The target is a halobacterial output domain-containing protein from Natronorubrum, possibly a single domain of a larger chain. The site lies along one of its strands and the end of a helix, and extends to the N-terminal segment. The binder is a nanobody, numbered sequentially rather than by an antibody scheme. All structures and binding effects described here are computed, not measured.

Target sequence: MKSHYDQQIITDGGTETFIKREPNEPVSQTIIRGIAEIEGVPECNLSPLYNSVEPELLNRLMKHSQRHQSDLSIEFTYEGWTILVRGDKEIKITDDALNCKNS

Starting nanobody: QVQLQESGGGLVQPGGSLTLSCAASGYTFSNSYFGWFRQAPGKENEGVAAIDYNGRILTYADSVKGRFTISRDNAKDTVYLRMNSLKPEDTAIYYCASAEGGFSRRRRYDYWGQGTQVTVSS

Here is the predicted structure of the unmutated complex.
Amino acid sequence: MKSHYDQQIITDGGTETFIKREPNEPVSQTIIRGIAEIEGVPECNLSPLYNSVEPELLNRLMKHSQRHQSDLSIEFTYEGWTILVRGDKEIKITDDALNCKNS
Amino acid sequence: QVQLQESGGGLVQPGGSLTLSCAASGYTFSNSYFGWFRQAPGKENEGVAAIDYNGRILTYADSVKGRFTISRDNAKDTVYLRMNSLKPEDTAIYYCASAEGGFSRRRRYDYWGQGTQVTVSS
């Protein structure tokens, strides 16, 4: 019998998660897909991304930044996560600071 | 019948590097997510890094961000933890763990390896 119980929980004060974009995937879809997988729910169960950022404008800004190699970054909150998008890099997600008491 | 076996631990000086491997057998590797955990003497298990079934979602504890990299090779049924800039605080037994299904915020890990010792000391 294994001595470990059913489950281990990550308990440090924060978690840094990176979501890699699929080929030809818009940044907005990468965010929705990644958050749905992390939350363990279907994408349709998430709040509309539009309530946090205009998805078409986000996608256009990021494409423009990639073409011109500008140093653009966009940060916003979605589904309790802080989302950081930079150029054509991986999307970085950190736990919302509001959920991290005494950290 | 699922088995996870860690390897690659050892003694290293501060600032050094190690790469741990976790070989998996007895189930469908490509349908599983994996995590690395560590337990130092007198401390509880700490999650270190996790990776989803297709390697596109990667999570790291704050204590190791920028220093550790998790990866997977589905052709070899193996998960790796590349550890750079090691500190004495990284000294622990490192465990590989996995479960089938989706990568969720409340990650459950059903299968665990026996662990490999990593010691960082002068």

In the starting model, nanobody residues 56, 58 and 60, in and just after CDR2, form backbone hydrogen bonds with target Lys20, Phe18 and Glu16. In CDR3, Arg105 makes a salt bridge with target Glu39 and rests against target Trp81. Each candidate is built from and compared with the template, the best design up to that point.

## Candidate 1

With p.Arg56Tyr/p.Arg108Lys, computed binding is essentially unchanged. Tyr56 keeps the backbone bond to target Lys20 and the contacts with target Lys20 and Glu22, but loses arginine's hydrogen bond to the target Arg21 backbone. That bond therefore seems dispensable. Lys108, like the arginine before it, only grazes target Gln7. The template stays.

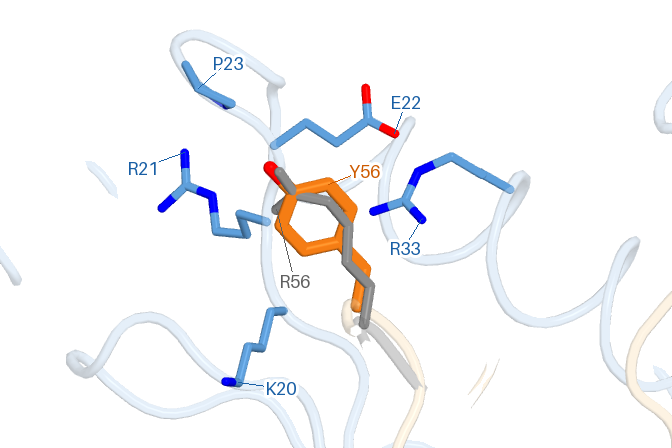
Position 56 in p.Arg56Tyr near target Lys20, Arg21 and Glu22, with the old side chain gray, the new one orange and target residues blue. Only one of the repeated predictions is pictured each time, with dashes for its possible hydrogen bonds; the discussion ignores those that don't recur across predictions.

## Candidate 2

The calculation strongly disfavors p.Arg56Val/p.Phe103Met, and the pair is dropped. No reliable complex emerges, so new contacts cannot be read. Valine is short and branched beside the backbone that bonds to target Lys20, which may suit it poorly. However, the replacement of Phe103, at the fringe of target Glu37 and Ile38, could also be responsible.

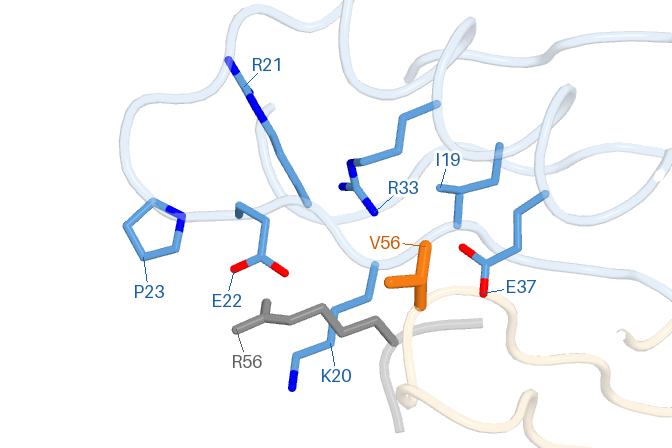
The p.Arg56Val mutation beside target Lys20, Arg21 and Glu22.

## Candidate 3

For p.Ile57Leu/p.Ser104Ala, the modelled interaction gets weaker, and the template is retained. Ile57 sits among target Ile19, Gly34, Glu37 and Ile38, whereas Ser104 in CDR3 is marginal. Leucine's different branching may fit this largely nonpolar patch less well, although the candidate's placement is too uncertain to confirm that.

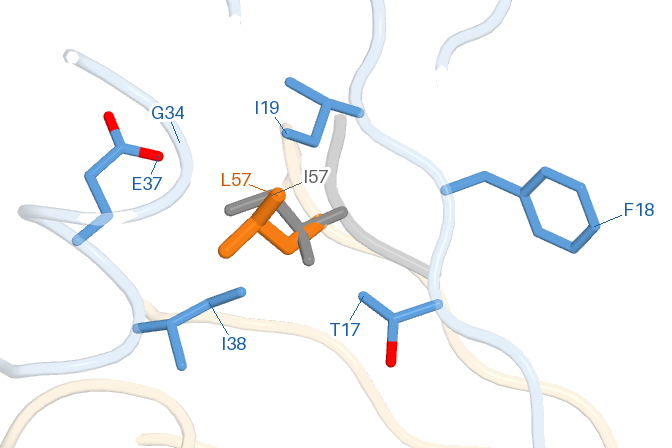
The p.Ile57Leu mutation among target Ile19, Gly34, Glu37 and Ile38.

## Candidate 4

The single mutation p.Arg108Leu leaves computed binding about level. A glancing contact with target Gln7 gives way to one with target Asp6. This peripheral CDR3 position apparently does not need a positive charge. The template is unchanged.

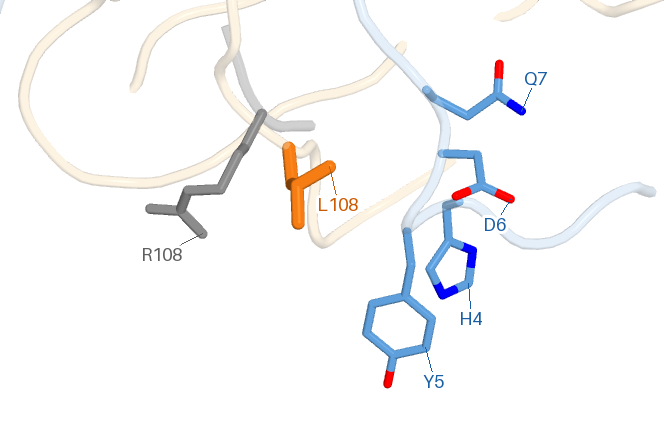
The p.Arg108Leu mutation near target Asp6 and Gln7.

## Candidate 5

A nanobody carrying p.Ser104Pro/p.Tyr109Arg is far less likely to bind, by the model, and is set aside. The original residues only skim the target, Ser104 at its Glu37 and Ile38, and Tyr109 at its Gln7 and Gln8. The candidate has no dependable binding geometry. Proline's rigidity or the lost aromatic ring might alter the shape of CDR3.

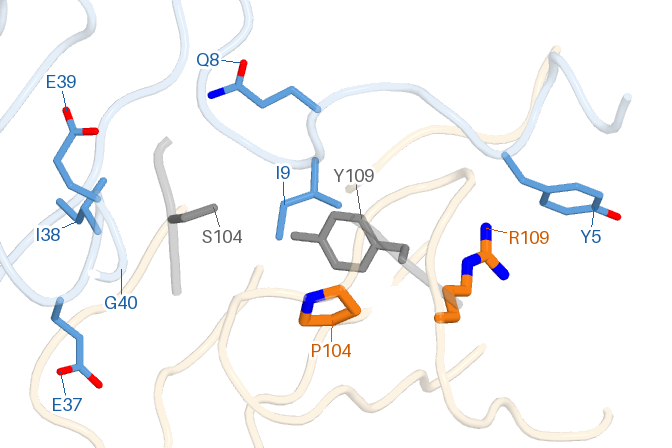
The p.Ser104Pro/p.Tyr109Arg mutations with target Tyr5, Gln8, Glu37 and Ile38.

## Candidate 6

Computed binding goes down with p.Ile57Phe/p.Phe103Lys, so neither mutation is kept. The model cannot place this nanobody with confidence. A phenyl ring may be too bulky for the space Ile57 fills between target Ile19 and the helix, but the simultaneous exchange of a ring for a charge at 103 prevents a firm assignment.

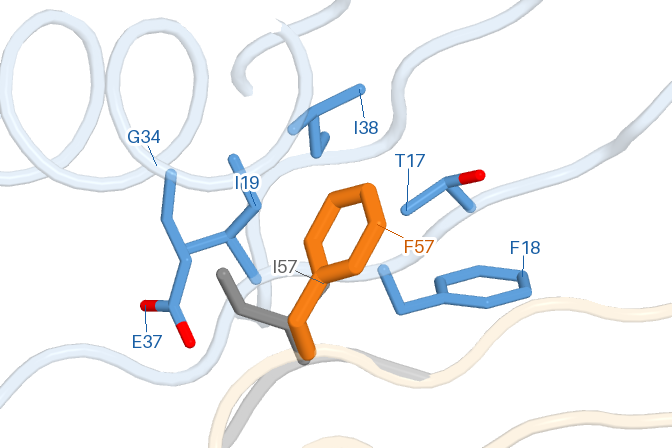
The p.Ile57Phe mutation near target Ile19, Gly34 and Ile38, with the variant laid onto the earlier design's pose.

## Candidate 7

On its own, p.Tyr53Glu makes the modelled interaction much weaker and is discarded. Tyr53 in CDR2 lies just within reach of target Glu37, which already has nanobody Asp52 nearby. No trustworthy arrangement is found, but repulsion from another carboxylate is a plausible cause.

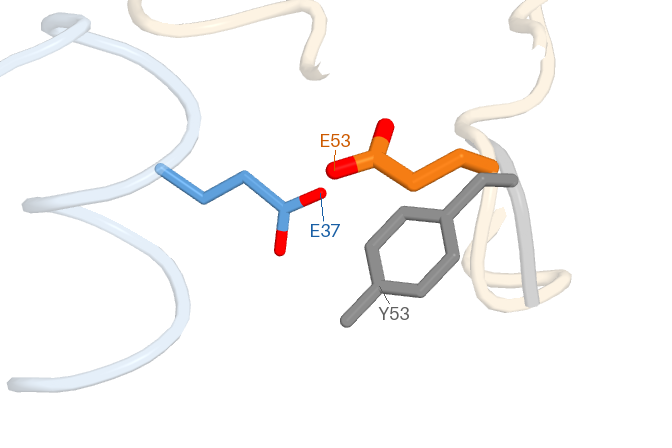
The p.Tyr53Glu mutation near target Glu37, with the variant laid onto the earlier design's pose.

## Candidate 8

The combination p.Arg56Gly/p.Leu58Phe/p.Tyr111Leu is favored by the calculation and becomes the template. Gly56 gives up the side-chain contacts but preserves the backbone bond to target Lys20. Phe58 keeps its backbone bond to target Phe18 and adds contacts with target Phe18, Lys20 and Glu90.

A broad ring lying over an aromatic residue and lysine's hydrocarbon stem could explain the gain, though no mutation is isolated. Position 111 has no persistent contact before or after, and Arg105 loses a backbone bond to target Ile38.

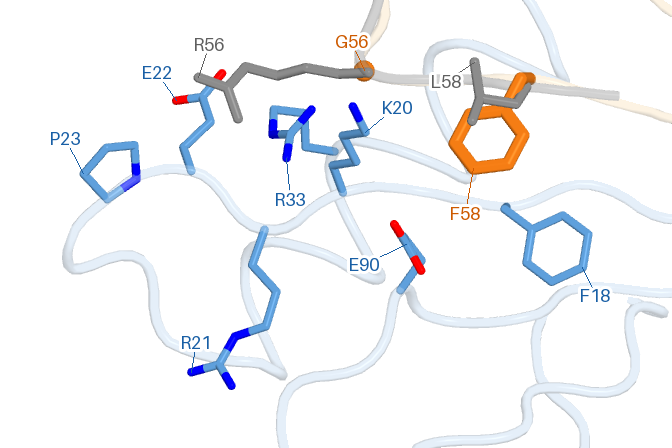
The p.Arg56Gly/p.Leu58Phe mutations with target Phe18, Lys20 and Glu90.

## Candidate 9

With p.Tyr33Phe/p.Gly56Ser/p.Phe58Tyr, computed binding falls sharply, and the template stands. Tyr33 in CDR1 has no lasting target contact, while positions 56 and 58 bond to target Lys20 and Phe18. Each mutation is chemically small. A new hydroxyl at 56 or 58 might disturb the fit, but without a credible complex the cause remains open.

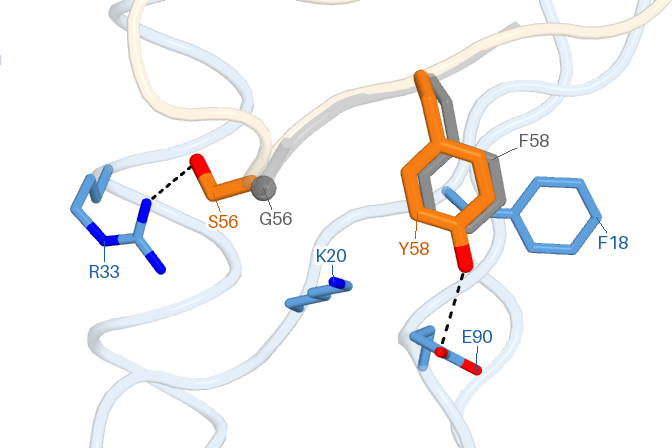
The p.Gly56Ser/p.Phe58Tyr mutations with target Phe18, Lys20 and Glu90.

## Candidate 10

The modelled interaction gets stronger with p.Tyr33Leu/p.Phe103Tyr, and both mutations are carried forward. Phe103 has no stable contact in the template, whereas Tyr103 gains a hydrogen bond to target Glu37 involving backbone atoms. Nanobody Asp52 also no longer lies close to that like charge. Either effect may help, and Leu33, still out of contact, could act indirectly.

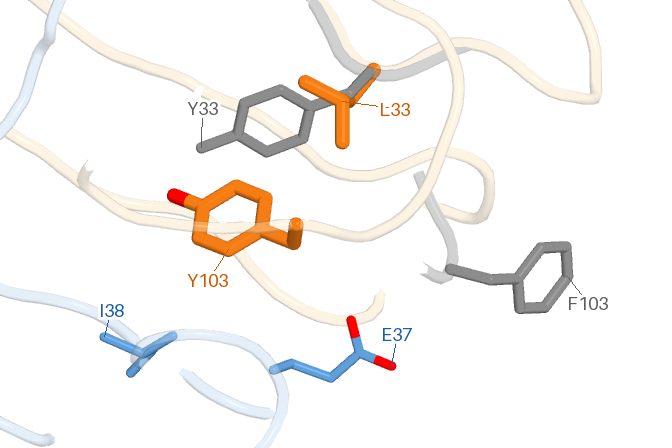
The p.Tyr33Leu/p.Phe103Tyr mutations with target Glu37 and Ile38, the old binder laid onto the new pose.

## Candidate 11

The triple mutation p.Gly56Tyr/p.Phe58Leu/p.Arg106Gly is strongly disfavored by the calculation and is not adopted. Its position on the target is unresolved. It removes the ring that covers target Phe18, Lys20 and Glu90, while Arg106 has no regular contact to lose. Tyr56 and Leu58 are tolerated together in candidate 1, so the size of the drop may depend on the surrounding sequence.

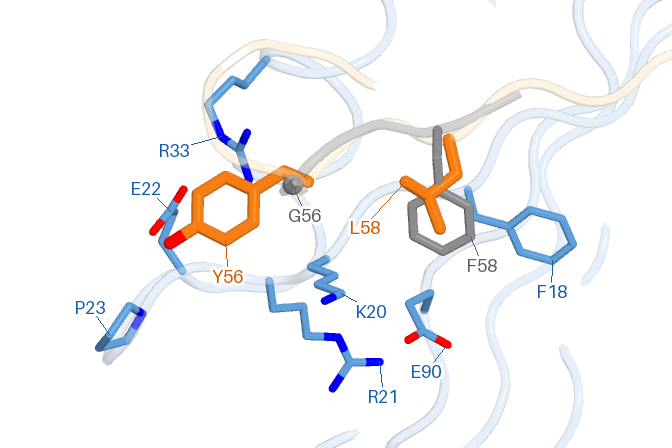
The p.Gly56Tyr/p.Phe58Leu mutations near target Phe18, Lys20 and Glu22, with the variant laid onto the earlier design's pose.

## Candidate 12

By the model, p.Gly55Glu/p.Arg106Asp is less likely to bind, and the template remains. Glu55, like the glycine, only brushes target Lys20 and forms no salt bridge. Asp106 makes a faint contact with target Gln8, and nanobody Asp52 again approaches target Glu37. Added negative charge may be unwelcome at this acidic site.

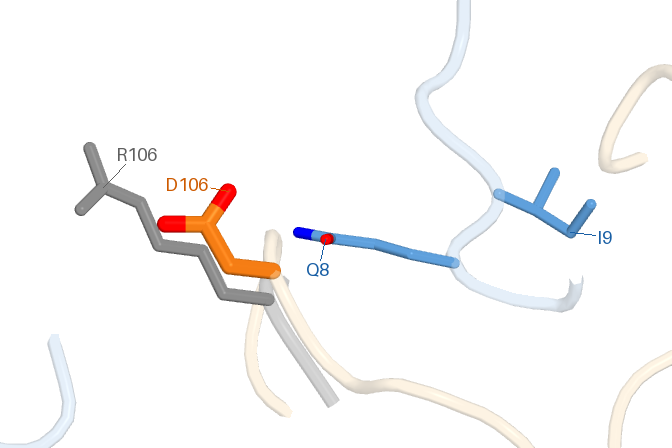
The p.Arg106Asp mutation near target Gln8 and Ile9.

## Candidate 13

Computed binding drops steeply for p.Ile57Ala/p.Tyr109Ala, which is discarded. Ile57 rests against target Ile19 and Glu37, but Ala57 hardly reaches the strand. The nanobody shifts, and its Thr59 loses its hold on target Thr15 and Thr17. Ala109 gains a backbone bond to target Gln8 and contact with target Ile10, yet these do not compensate. Alanine is probably too small to anchor CDR2, although position 109 may contribute.

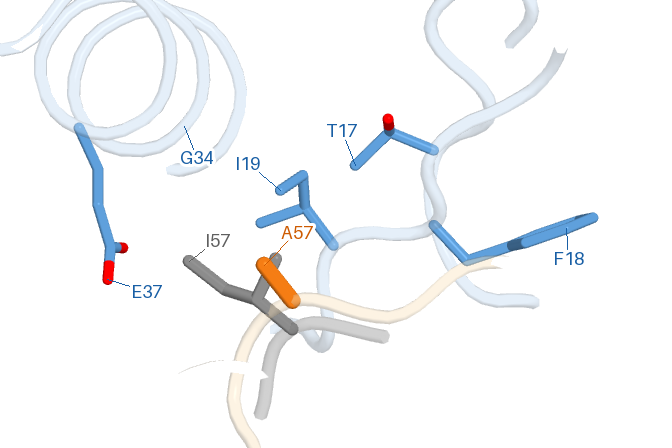
The p.Ile57Ala mutation near target Thr17, Phe18, Ile19 and Glu37.

## Candidate 14

With p.Arg106Gly/p.Tyr109Phe, computed binding goes up, giving a new template. Gly106 comes lightly against target Gln8, Phe109 trades a slight contact with target Tyr5 for one with target Gln7, and Tyr103 now leans on target Glu37. These small differences do not clearly explain the gain, though glycine may let CDR3 settle closer. Gly106 alone is thus unlikely to account for candidate 11.

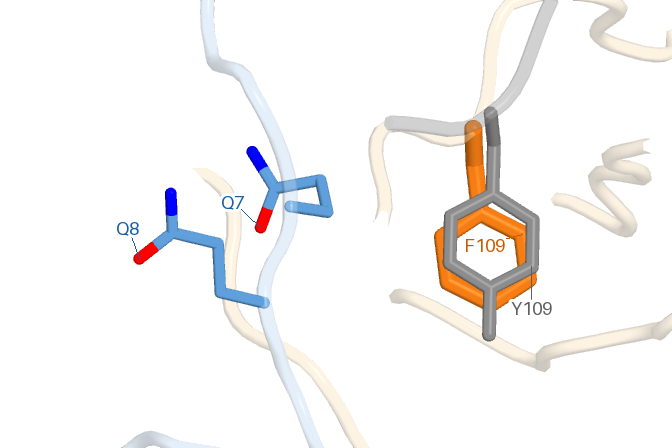
The p.Tyr109Phe mutation beside target Gln7 and Gln8.

## Candidate 15

The calculation favors p.Tyr53His, and it joins the template. Neither residue contacts the target consistently, and the only addition is framework Phe37 meeting target Gln8, so the contacts offer little explanation. Unlike the glutamate of candidate 7, histidine keeps a ring and brings no negative charge toward target Glu37.

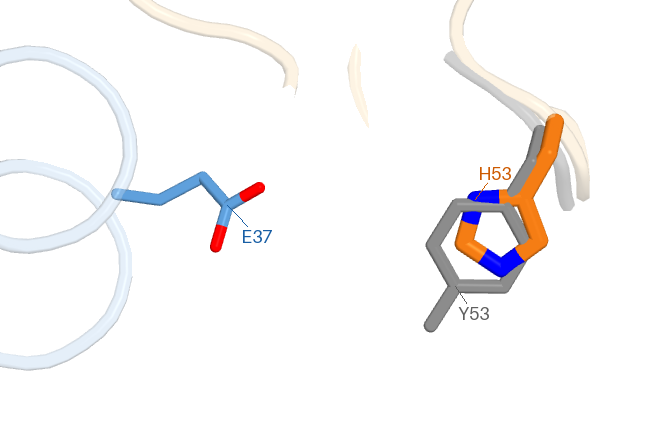
The p.Tyr53His mutation with target Glu37.

## Candidate 16

For p.Ser104Tyr/p.Arg107Ser, the modelled interaction is about as strong as before, and the template is kept. Tyr104 makes fuller contact with target Ile38 and Gly40 than serine does, while position 107 stays marginal. Meanwhile, Phe37 parts from target Gln8 and Arg105 from target Trp81, so gains and losses may cancel.

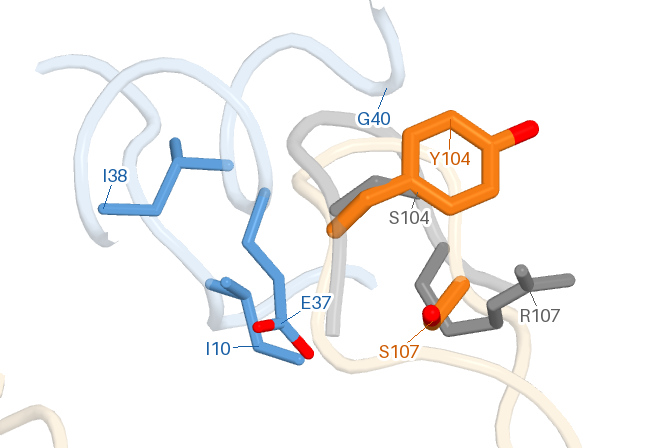
The p.Ser104Tyr/p.Arg107Ser mutations with target Ile10, Ile38 and Gly40.

## Candidate 17

The pair p.Ser104Ile/p.Arg108Pro makes the nanobody more likely to bind, by the model, and enters the template. Ile104 fits against target Gly40, which serine only skims. Pro108 remains peripheral but may stiffen CDR3, where Gly106 gains a backbone bond to target Ile10. The improvement comes even though Tyr103 loses its hydrogen bond to target Glu37 and Asp52 moves back near that residue.

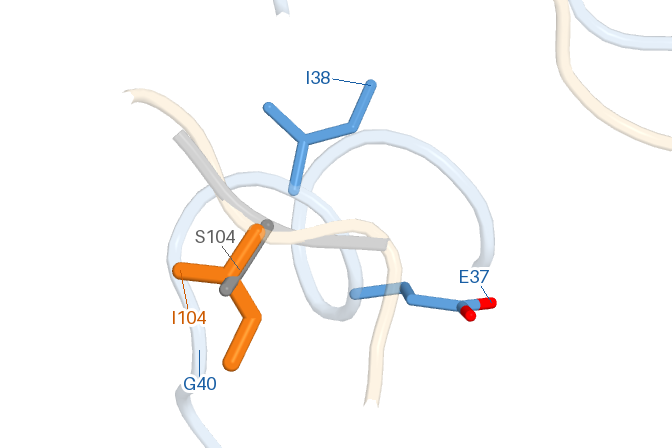
The p.Ser104Ile mutation near target Glu37, Ile38 and Gly40.

## Candidate 18

With p.Ala50Trp/p.Asp52His/p.Gly55Asp, the modelled interaction becomes much weaker, and the mutations are dropped. His52 replaces a like-charge approach with a hydrogen bond to target Glu37, and Asp55 stays at the edge of target Lys20. Trp50 meets target Thr15, whereas alanine meets target Ile9. The nanobody shifts, and framework Phe37 and Asn45 lose target Gln7, with Asn45 also losing its bond to target His4. Tryptophan's bulk may pry this face away.

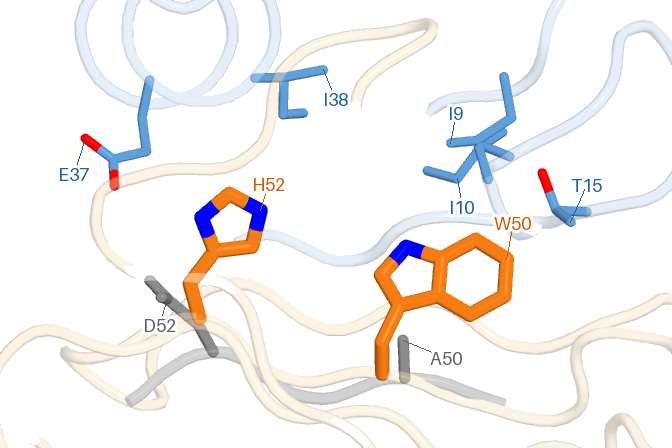
The p.Ala50Trp/p.Asp52His mutations with target Ile9, Thr15 and Glu37.

## What the target wants

Candidate 17 is the best design overall, with a confidently modelled interface and computed binding far above the start. It accumulates the mutations of candidates 8, 10, 14, 15 and 17.

Final nanobody: QVQLQESGGGLVQPGGSLTLSCAASGYTFSNSLFGWFRQAPGKENEGVAAIDHNGGIFTYADSVKGRFTISRDNAKDTVYLRMNSLKPEDTAIYYCASAEGGYIRGRPFDLWGQGTQVTVSS

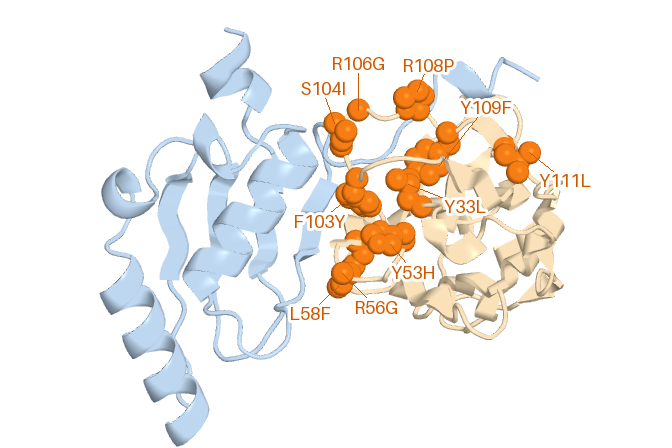
The whole final complex, with the target pale blue, the binder pale orange and side chains that differ from the start as orange spheres.

The predictions favor backbone pairing of nanobody positions 56, 58 and 60 with target Lys20, Phe18 and Glu16. Glycine suffices at 56 alongside a phenylalanine at 58. Ile57 supplies a medium-sized nonpolar side chain against target Ile19, Thr59 hydrogen-bonds to target Thr17, and Lys65 pairs with target Glu16.

In CDR3, the favored design places Tyr103 against target Ile10 and Glu37, nonpolar Ile104 against target Gly40, Gly106 beside target Ile10, and Phe109 over target Ile9 and Ile10. Arg105, never mutated here, provides a positive charge for target Glu39 and Asp95. Small Ala50 and framework Phe37, Asn45 and Trp112 hold the target's N-terminal segment, while position 108 accepts varied side chains.

The calculations argue most directly against glutamate at 53. From combined mutations, they also suggest avoiding replacement of Ile57 or Phe58, bulk at 50, acidic residues at 55 and 106, proline at 104, and loss of the ring at 103 or 109.